Editing a nanobody against an mRNA interferase

The nanobody covers a patch of the mRNA interferase made up of one face of a helix, a neighbouring loop and strand, and a C-terminal tail bearing two phenylalanines. All structures and binding outcomes here are computed predictions, not measurements.

Target sequence: MSTNCEIKRGDLYYADLSPVVGSEQGGVRPVLIIQNDVGNKYSPTVIVSAITSQINKAKLPTHVEISSNEYGLNKDSVILLEQIRTIDKKRLREKIGCLDENMMIKVDDGLQISLGLFTF

Starting nanobody: ELQLVESGGGLVQAGGSLTVSCAASGFPFDNHRMGWSRQAPGKERELVAAISILDFTAYADTVKGRFTISRDNAKNTLYLQMNSLKPEDTAMYYCAKLEPRKGGRYVYWGQGTQVTVSG

Here is the predicted structure of the unmutated complex.
Amino acid sequence: MSTNCEIKRGDLYYADLSPVVGSEQGGVRPVLIIQNDVGNKYSPTVIVSAITSQINKAKLPTHVEISSNEYGLNKDSVILLEQIRTIDKKRLREKIGCLDENMMIKVDDGLQISLGLFTF
Amino acid sequence: ELQLVESGGGLVQAGGSLTVSCAASGFPFDNHRMGWSRQAPGKERELVAAISILDFTAYADTVKGRFTISRDNAKNTLYLQMNSLKPEDTAMYYCAKLEPRKGGRYVYWGQGTQVTVSG
């Protein structure tokens, strides 16, 4: 039996990201599941992007905004697609919601930018 | 049906400026990467500028600093502002819908608009 057997790409979870160093995003916070669903089903780990409610900072092209009260979030938030981390599923807490297809298209664009895959 | 219609080409003096436009229809314009390609006589078509869904831009080295790609999602229109034009920029310019993946990359483009840089 598994408490996390239905983790899907595009899901939002609270996760404990501590400890961290420097500018890494830590603490218990929302994360976006960005790992493929084969990995989500069979791996003990998932790949996530951190989410912050600190929306008054300088923006990067890898930042995707989410308005308050969307997808189960209660604050205006930003997905930080440069803050990619592999974490054990045991770090996951409560499921918050999931993004729709249009939002995931923007996420995919930002991941490619973050990983240097948008080049000539 | 998917359509890309370029306009704004013409004859311009070396050192001059020109903006070309592309009217897009038949697909969700704001959910696709877009770009500008060009083809000079006897040369292969080359991508010169690209803009991502999140408005990140990239340019070929030959045009960097002189050309600016932009888009207006409300008007489904792509733009290329070309400054400091050189005779070597003379080409047919094509609006392009870009594939996001390298290995399966597919470029769909329109009929083109001619830019001719004299002198």

Numbering is sequential along each chain, not by an antibody scheme. At the start, the binder's CDR1 and CDR2 loops gather around target Asp109 on the helix and Phe118 in the tail, while binder Leu47, Ala50, Ala58 and Ala60 surround target Phe120. Each step edits the best design so far, called the baseline, and is compared with it.

1. Problem: In the model, does I53A/L54M tighten or loosen the complex? Solution: Neither; the modelled binding is about the same, and the baseline stays. In CDR2, Ala53 loses the backbone hydrogen bond to target Asp109. Met54 keeps target Val64 but trades Lys106 and Asp109 for Pro61, and binder Ser52 also loses its bond to Asp109.

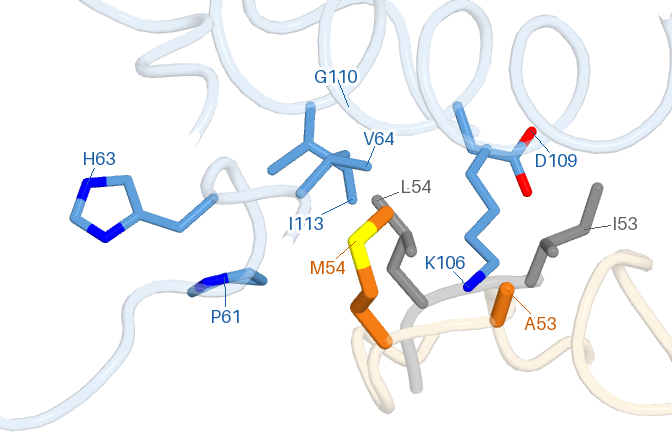
I53A/L54M near target Pro61, Val64, Lys106 and Asp109, with old side chains gray, new ones orange and target residues blue. Each close-up shows one of several predicted models, with close polar atoms joined by dashes; the text goes by what most predictions agree on, which may be fewer bonds.

2. Problem: Is predicted binding preserved, improved or reduced following I53R/L54H/F56S/A58L? Solution: Greatly reduced. The model cannot place this binder reliably. These CDR2 edits remove hydrophobic side chains that lie against target Pro61, Val64 and Ile113, a plausible cause, though no single edit can be blamed.

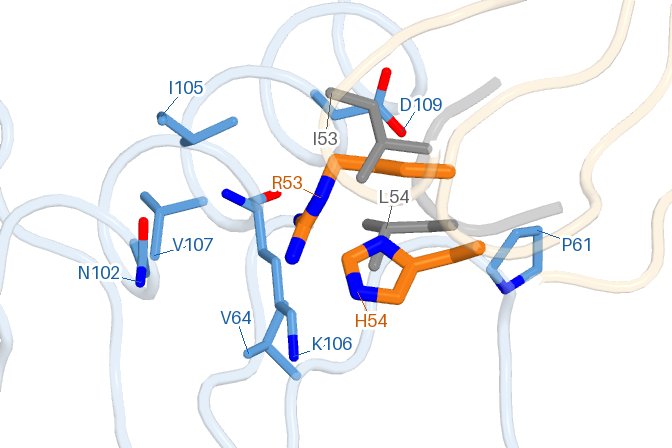
I53R/L54H laid onto the baseline pose, near target Val64, Ile105 and Asp109.

3. Problem: Can you tell whether F56Y/P100F improves or worsens predicted binding? Solution: It improves it greatly, and becomes the baseline. Tyr56 in CDR2 keeps the old ring's contacts with target Pro61, Ile113 and Phe118. In CDR3, Pro100 only grazes target Gln112, whereas Phe100 lies along the target helix at Ile105, Asp108, Asp109 and Gln112. The added coverage may explain the gain, but neither edit is tested alone.

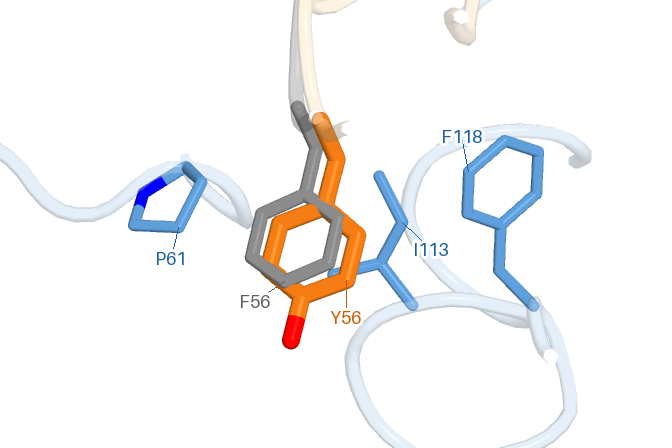
F56Y beside target Pro61, Ile113 and Phe118.

4. Problem: Which label fits N31F/L54I/Y56I/Y59F: beneficial, detrimental or neutral? Solution: Strongly detrimental in the prediction. No dependable pose emerges. Binder Asn31 in CDR1 and Tyr59 in CDR2 hardly reach the target, so reshaping the well-packed positions 54 and 56 seems the likelier cause.

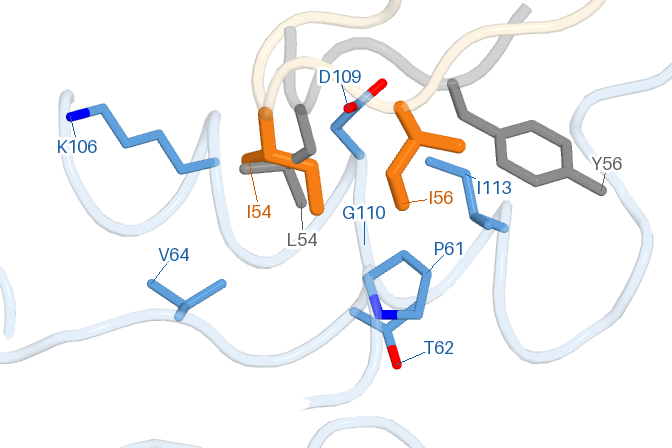
L54I/Y56I beside target Pro61, Val64 and Ile113.

5. Problem: Does R33Q tighten or loosen the modelled complex? Solution: It tightens the modelled complex, and is carried forward. In CDR1, Gln33 replaces arginine's salt bridge to target Asp109 with a hydrogen bond, still bonding to Gln112 and resting on Phe118. A smaller, neutral side chain may be easier to bury here while satisfying the same partners.

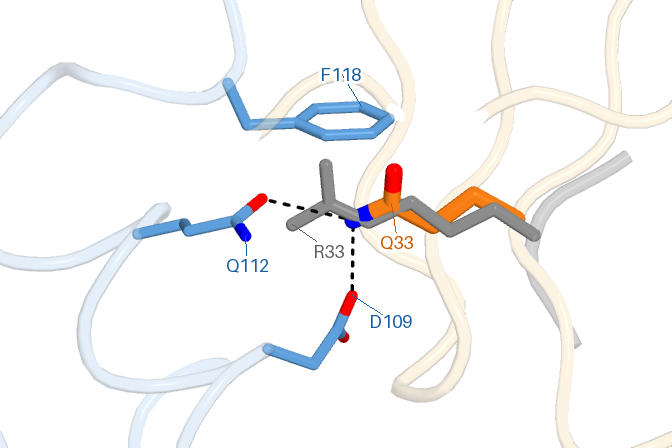
R33Q beside target Asp109, Gln112 and Phe118.

6. Problem: Is binding preserved, improved or reduced following A58K/K102G/G104K/R105I? Solution: Improved, the model predicts, and all four edits join the baseline. Lys58 in CDR2 adds target Thr119 to alanine's contacts with Phe118 and Phe120. In CDR3, binder Ile105 reaches target Phe120 where arginine had no lasting contact, while positions 102 and 104 stay unengaged. Fuller enclosure of the tail may be what helps.

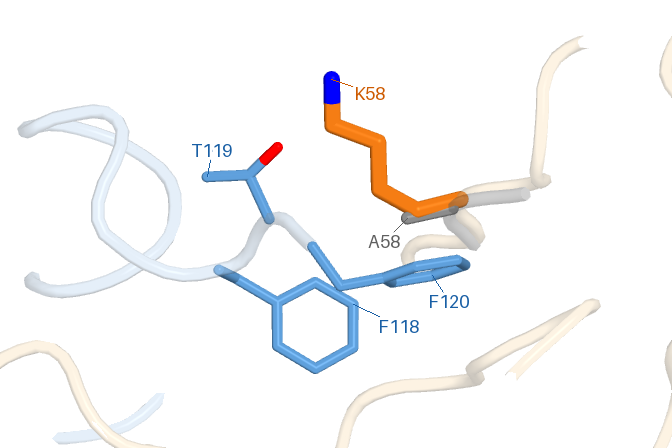
A58K beside target Phe118, Thr119 and Phe120.

7. Problem: Does Q33L/L54I improve or worsen predicted binding? Solution: It worsens it sharply. The binder's placement becomes uncertain. Leucine cannot make the side-chain hydrogen bonds of binder Gln33 to target Asp109 and Gln112, and isoleucine, branching nearer the backbone, may fit poorly against target Val64.

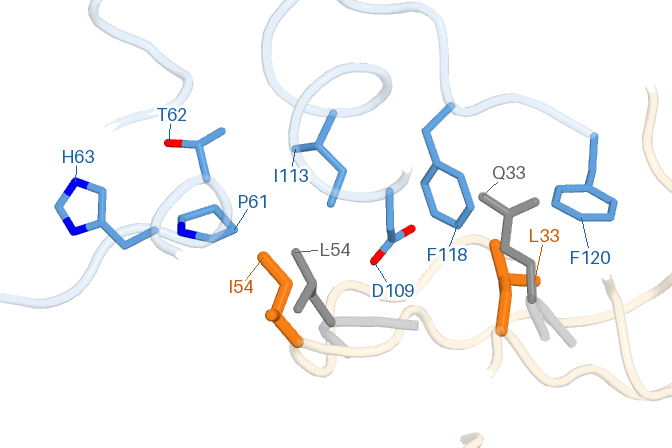
Q33L/L54I near target Pro61, Asp109, Ile113 and Phe118.

8. Problem: Is P28T beneficial, detrimental or neutral? Solution: Neutral in the prediction, so it is not kept. Neither side chain at this CDR1 position holds a contact with the target. Binder Phe100 loses its backbone bond to target Gln112, and binder Ile105 leaves target Phe120, at no evident cost.

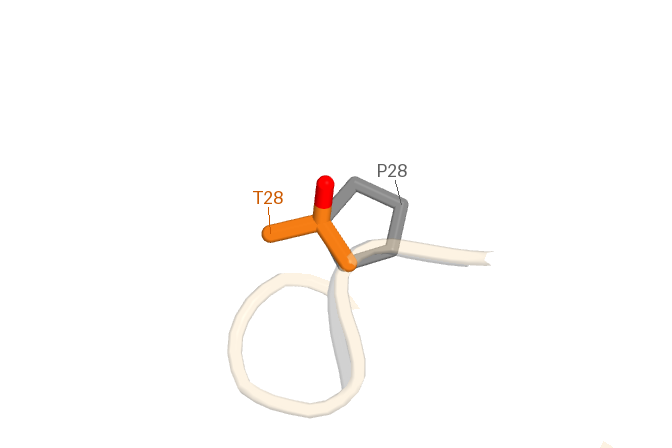
P28T, with no target residue close enough to draw.

9. Problem: In the model, does I51N/S52I/I105K tighten or loosen the complex? Solution: It loosens the modelled complex considerably. With no trustworthy pose, only the old contacts offer clues. Binder Ile51 in CDR2 scarcely meets the target, but S52I removes a hydroxyl bonded to target Asp109, and I105K puts a charge where isoleucine meets target Phe120.

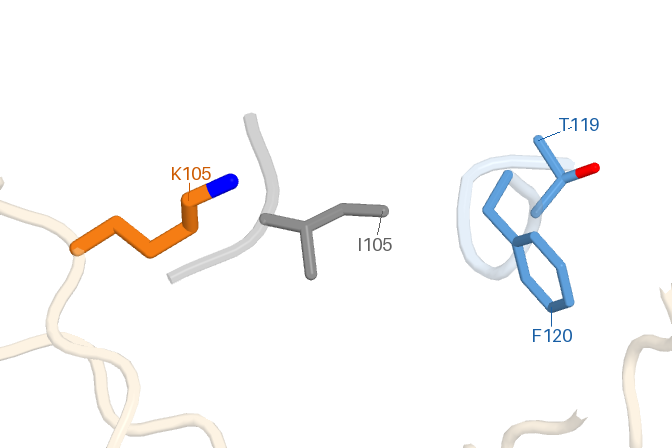
I105K laid onto the baseline pose, beside target Thr119 and Phe120.

10. Problem: Is predicted binding preserved, improved or reduced following I53V/K58I/F100Y? Solution: Preserved, and the baseline stands. Binder Val53 keeps the backbone bond to target Asp109, and Ile58 covers the same tail residues as lysine, suggesting that the charge is dispensable. Binder Tyr100 leans on target Gln112, giving up phenylalanine's backbone bond there and its contacts with the tail.

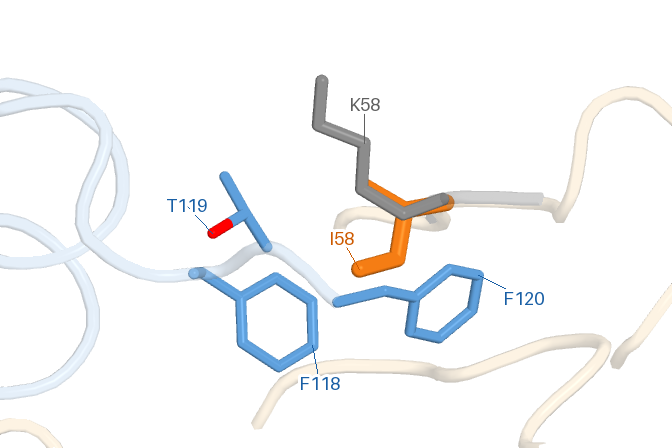
K58I beside target Phe118, Thr119 and Phe120.

11. Problem: Can you tell whether D30S/E99R/V107Q improves or worsens predicted binding? Solution: It improves it, giving a new baseline. Position 30 in CDR1 and positions 99 and 107 in CDR3 make no stable contact with the target before or after, so the contacts do not explain the gain.

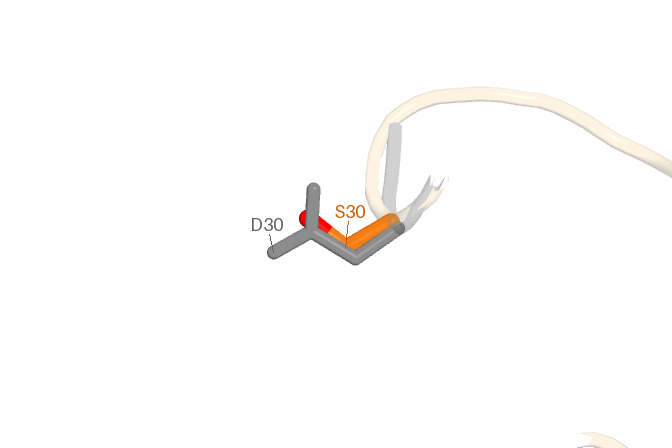
D30S, with no target residue near enough to show.

12. Problem: Which label fits S52A/I53K/K58V/Y59V: beneficial, detrimental or neutral? Solution: Strongly detrimental, as computed. In CDR2, Ala52 lacks serine's hydrogen bond to target Asp109, and Val58 falls short of target Thr119. These losses may outweigh the new bond from Lys53 to the backbone of target Ile105. Binder position 59 stays marginal.

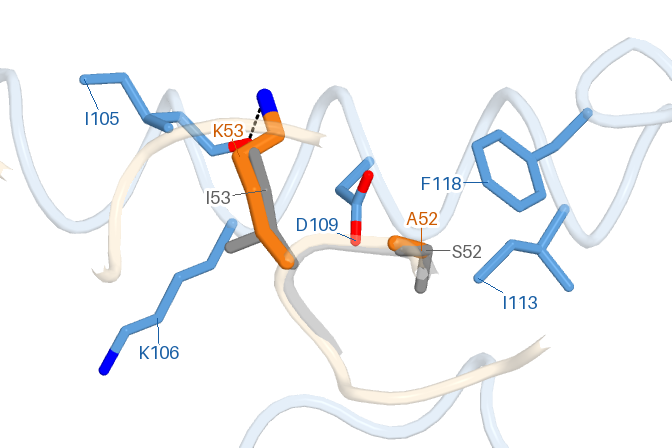
S52A/I53K beside target Ile105, Asp109 and Phe118.

13. Problem: Does L54Q/F100S tighten or loosen the modelled complex? Solution: It loosens the modelled complex greatly. Binder Gln54 bonds to the backbone of target His63 but abandons leucine's packing against Val64, Lys106 and Ile113. Binder Ser100 loses the ring's contacts with target Phe118, Thr119 and Phe120. A new hydrogen bond apparently cannot repay so much lost packing.

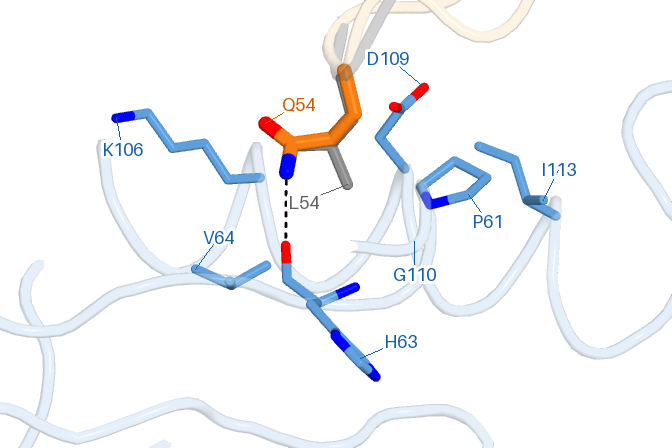
L54Q beside target His63, Val64, Asp109 and Ile113.

14. Problem: Is predicted binding preserved, improved or reduced following L54K/Y59F/I105V? Solution: Much reduced. Binder Lys54 likewise exchanges leucine's packing for a bond to the backbone of target His63, bringing a charge to a largely nonpolar spot. The shorter binder Val105 only brushes target Phe120, and Phe59 is as peripheral as tyrosine. Both packing losses may contribute.

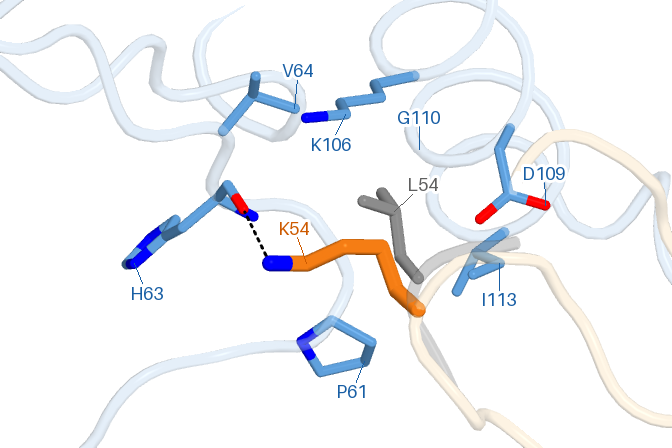
L54K beside target His63, Val64, Asp109 and Ile113.

15. Problem: Does N31L/S52W/K58T improve or worsen predicted binding? Solution: It worsens it markedly. Binder Trp52 touches more of the helix but loses the bond to target Asp109, and its bulk may be why binder Gln33, Ala50 and Tyr56 all leave target Phe118. Binder Thr58 retains only target Phe120, and Leu31 slips away from target Ile105.

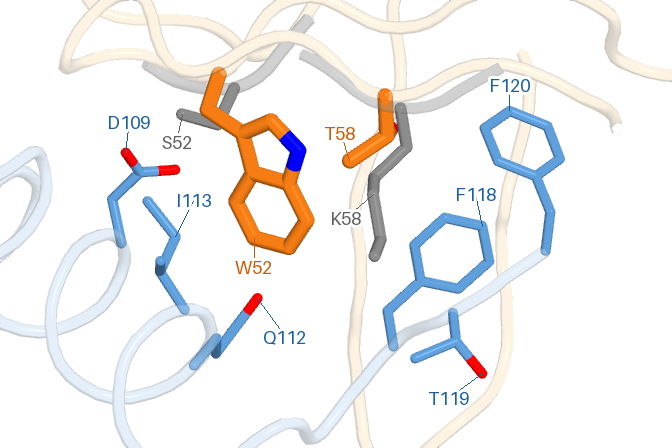
S52W/K58T beside target Asp109, Gln112, Phe118 and Phe120.

16. Problem: Is A50Y/L54N/F100R beneficial, detrimental or neutral? Solution: Highly detrimental in the model. All three new residues bond to the target's backbone: Tyr50 in CDR2 at Phe118, Asn54 at Pro61 and Lys106, and Arg100 at Thr119. Yet position 54 loses target Val64 and Ile113, and position 100 loses target Gln112 and Phe120. Polar groups must shed water to bond, so they may substitute poorly for hydrophobic packing.

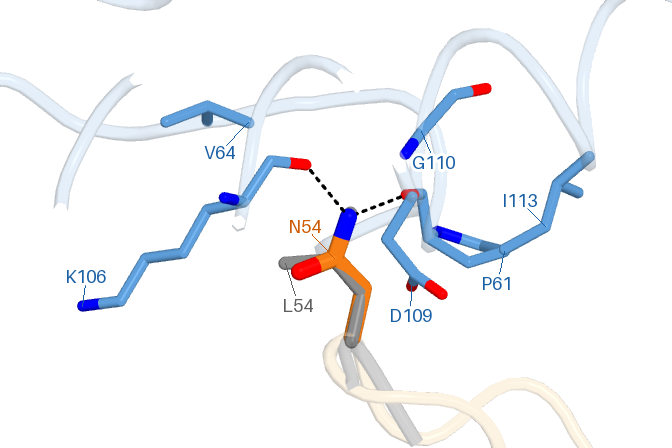
L54N beside target Pro61, Val64, Lys106 and Asp109.

17. Problem: In the model, does Y56L/K58E/F100V tighten or loosen the complex? Solution: It loosens the modelled complex severely. Binder Leu56 loses target Phe118, Glu58 loses target Thr119, and Val100 meets target Gln112 and Leu117 instead of the last three tail residues. The combined retreat from the tail is a likely cause.

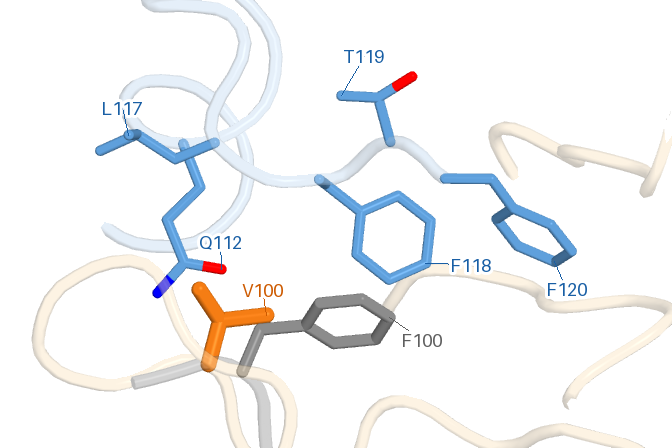
F100V beside target Gln112, Leu117, Phe118 and Phe120.

18. Problem: Is predicted binding preserved, improved or reduced following S52H/K58Y/F100H? Solution: Greatly reduced. The model settles on no reliable arrangement. Rings at binder positions 52 and 58 may crowd target Asp109 and the tail, while His100 offers a more polar face than phenylalanine.

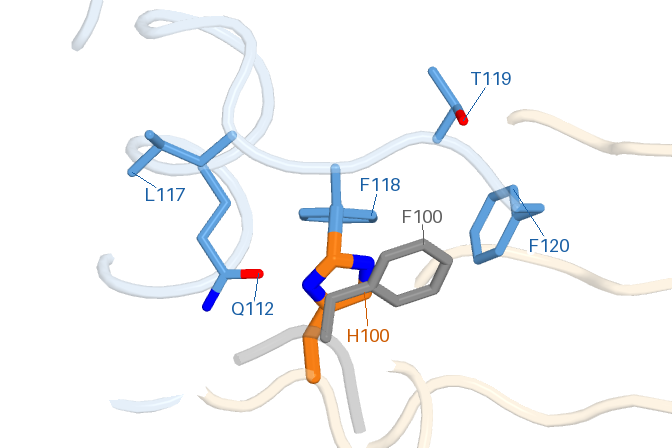
F100H near target Gln112, Phe118, Thr119 and Phe120.

The best design is the baseline from step 11, carrying D30S/R33Q/F56Y/A58K/E99R/P100F/K102G/G104K/R105I/V107Q. It is predicted to bind far better than the start, and its interface is modelled with confidence.

Final nanobody: ELQLVESGGGLVQAGGSLTVSCAASGFPFSNHQMGWSRQAPGKERELVAAISILDYTKYADTVKGRFTISRDNAKNTLYLQMNSLKPEDTAMYYCAKLRFRGGKIYQYWGQGTQVTVSG

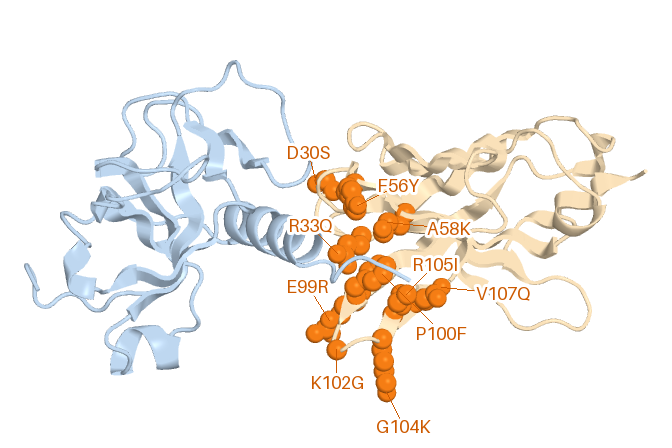
The whole final complex, with the target pale blue, the binder pale orange and side chains that differ from the start as orange spheres.

What does this target want from a binder? Around target Asp109, the predictions favor compact, neutral hydrogen-bonding partners: binder Gln33, Ser52 and the backbone of positions 53 and 54. Only the advantage of glutamine over arginine at 33 is shown by a lone edit.

Elsewhere the predictions favor nonpolar packing. Binder Leu54 suits target Val64 and Ile113, with methionine tolerated. Phenylalanine or tyrosine serves at binder positions 56 and 100, and lysine or isoleucine at 58 spans the tail. Binder Leu47, Ala50 and Ile105 complete the enclosure of target Phe120.

The predictions argue against replacing binder Ser52, putting polar residues or isoleucine at 54, and using non-aromatic residues at 56 or small or strongly polar ones at 100. Each of these cautions is inferred from edits made in combination.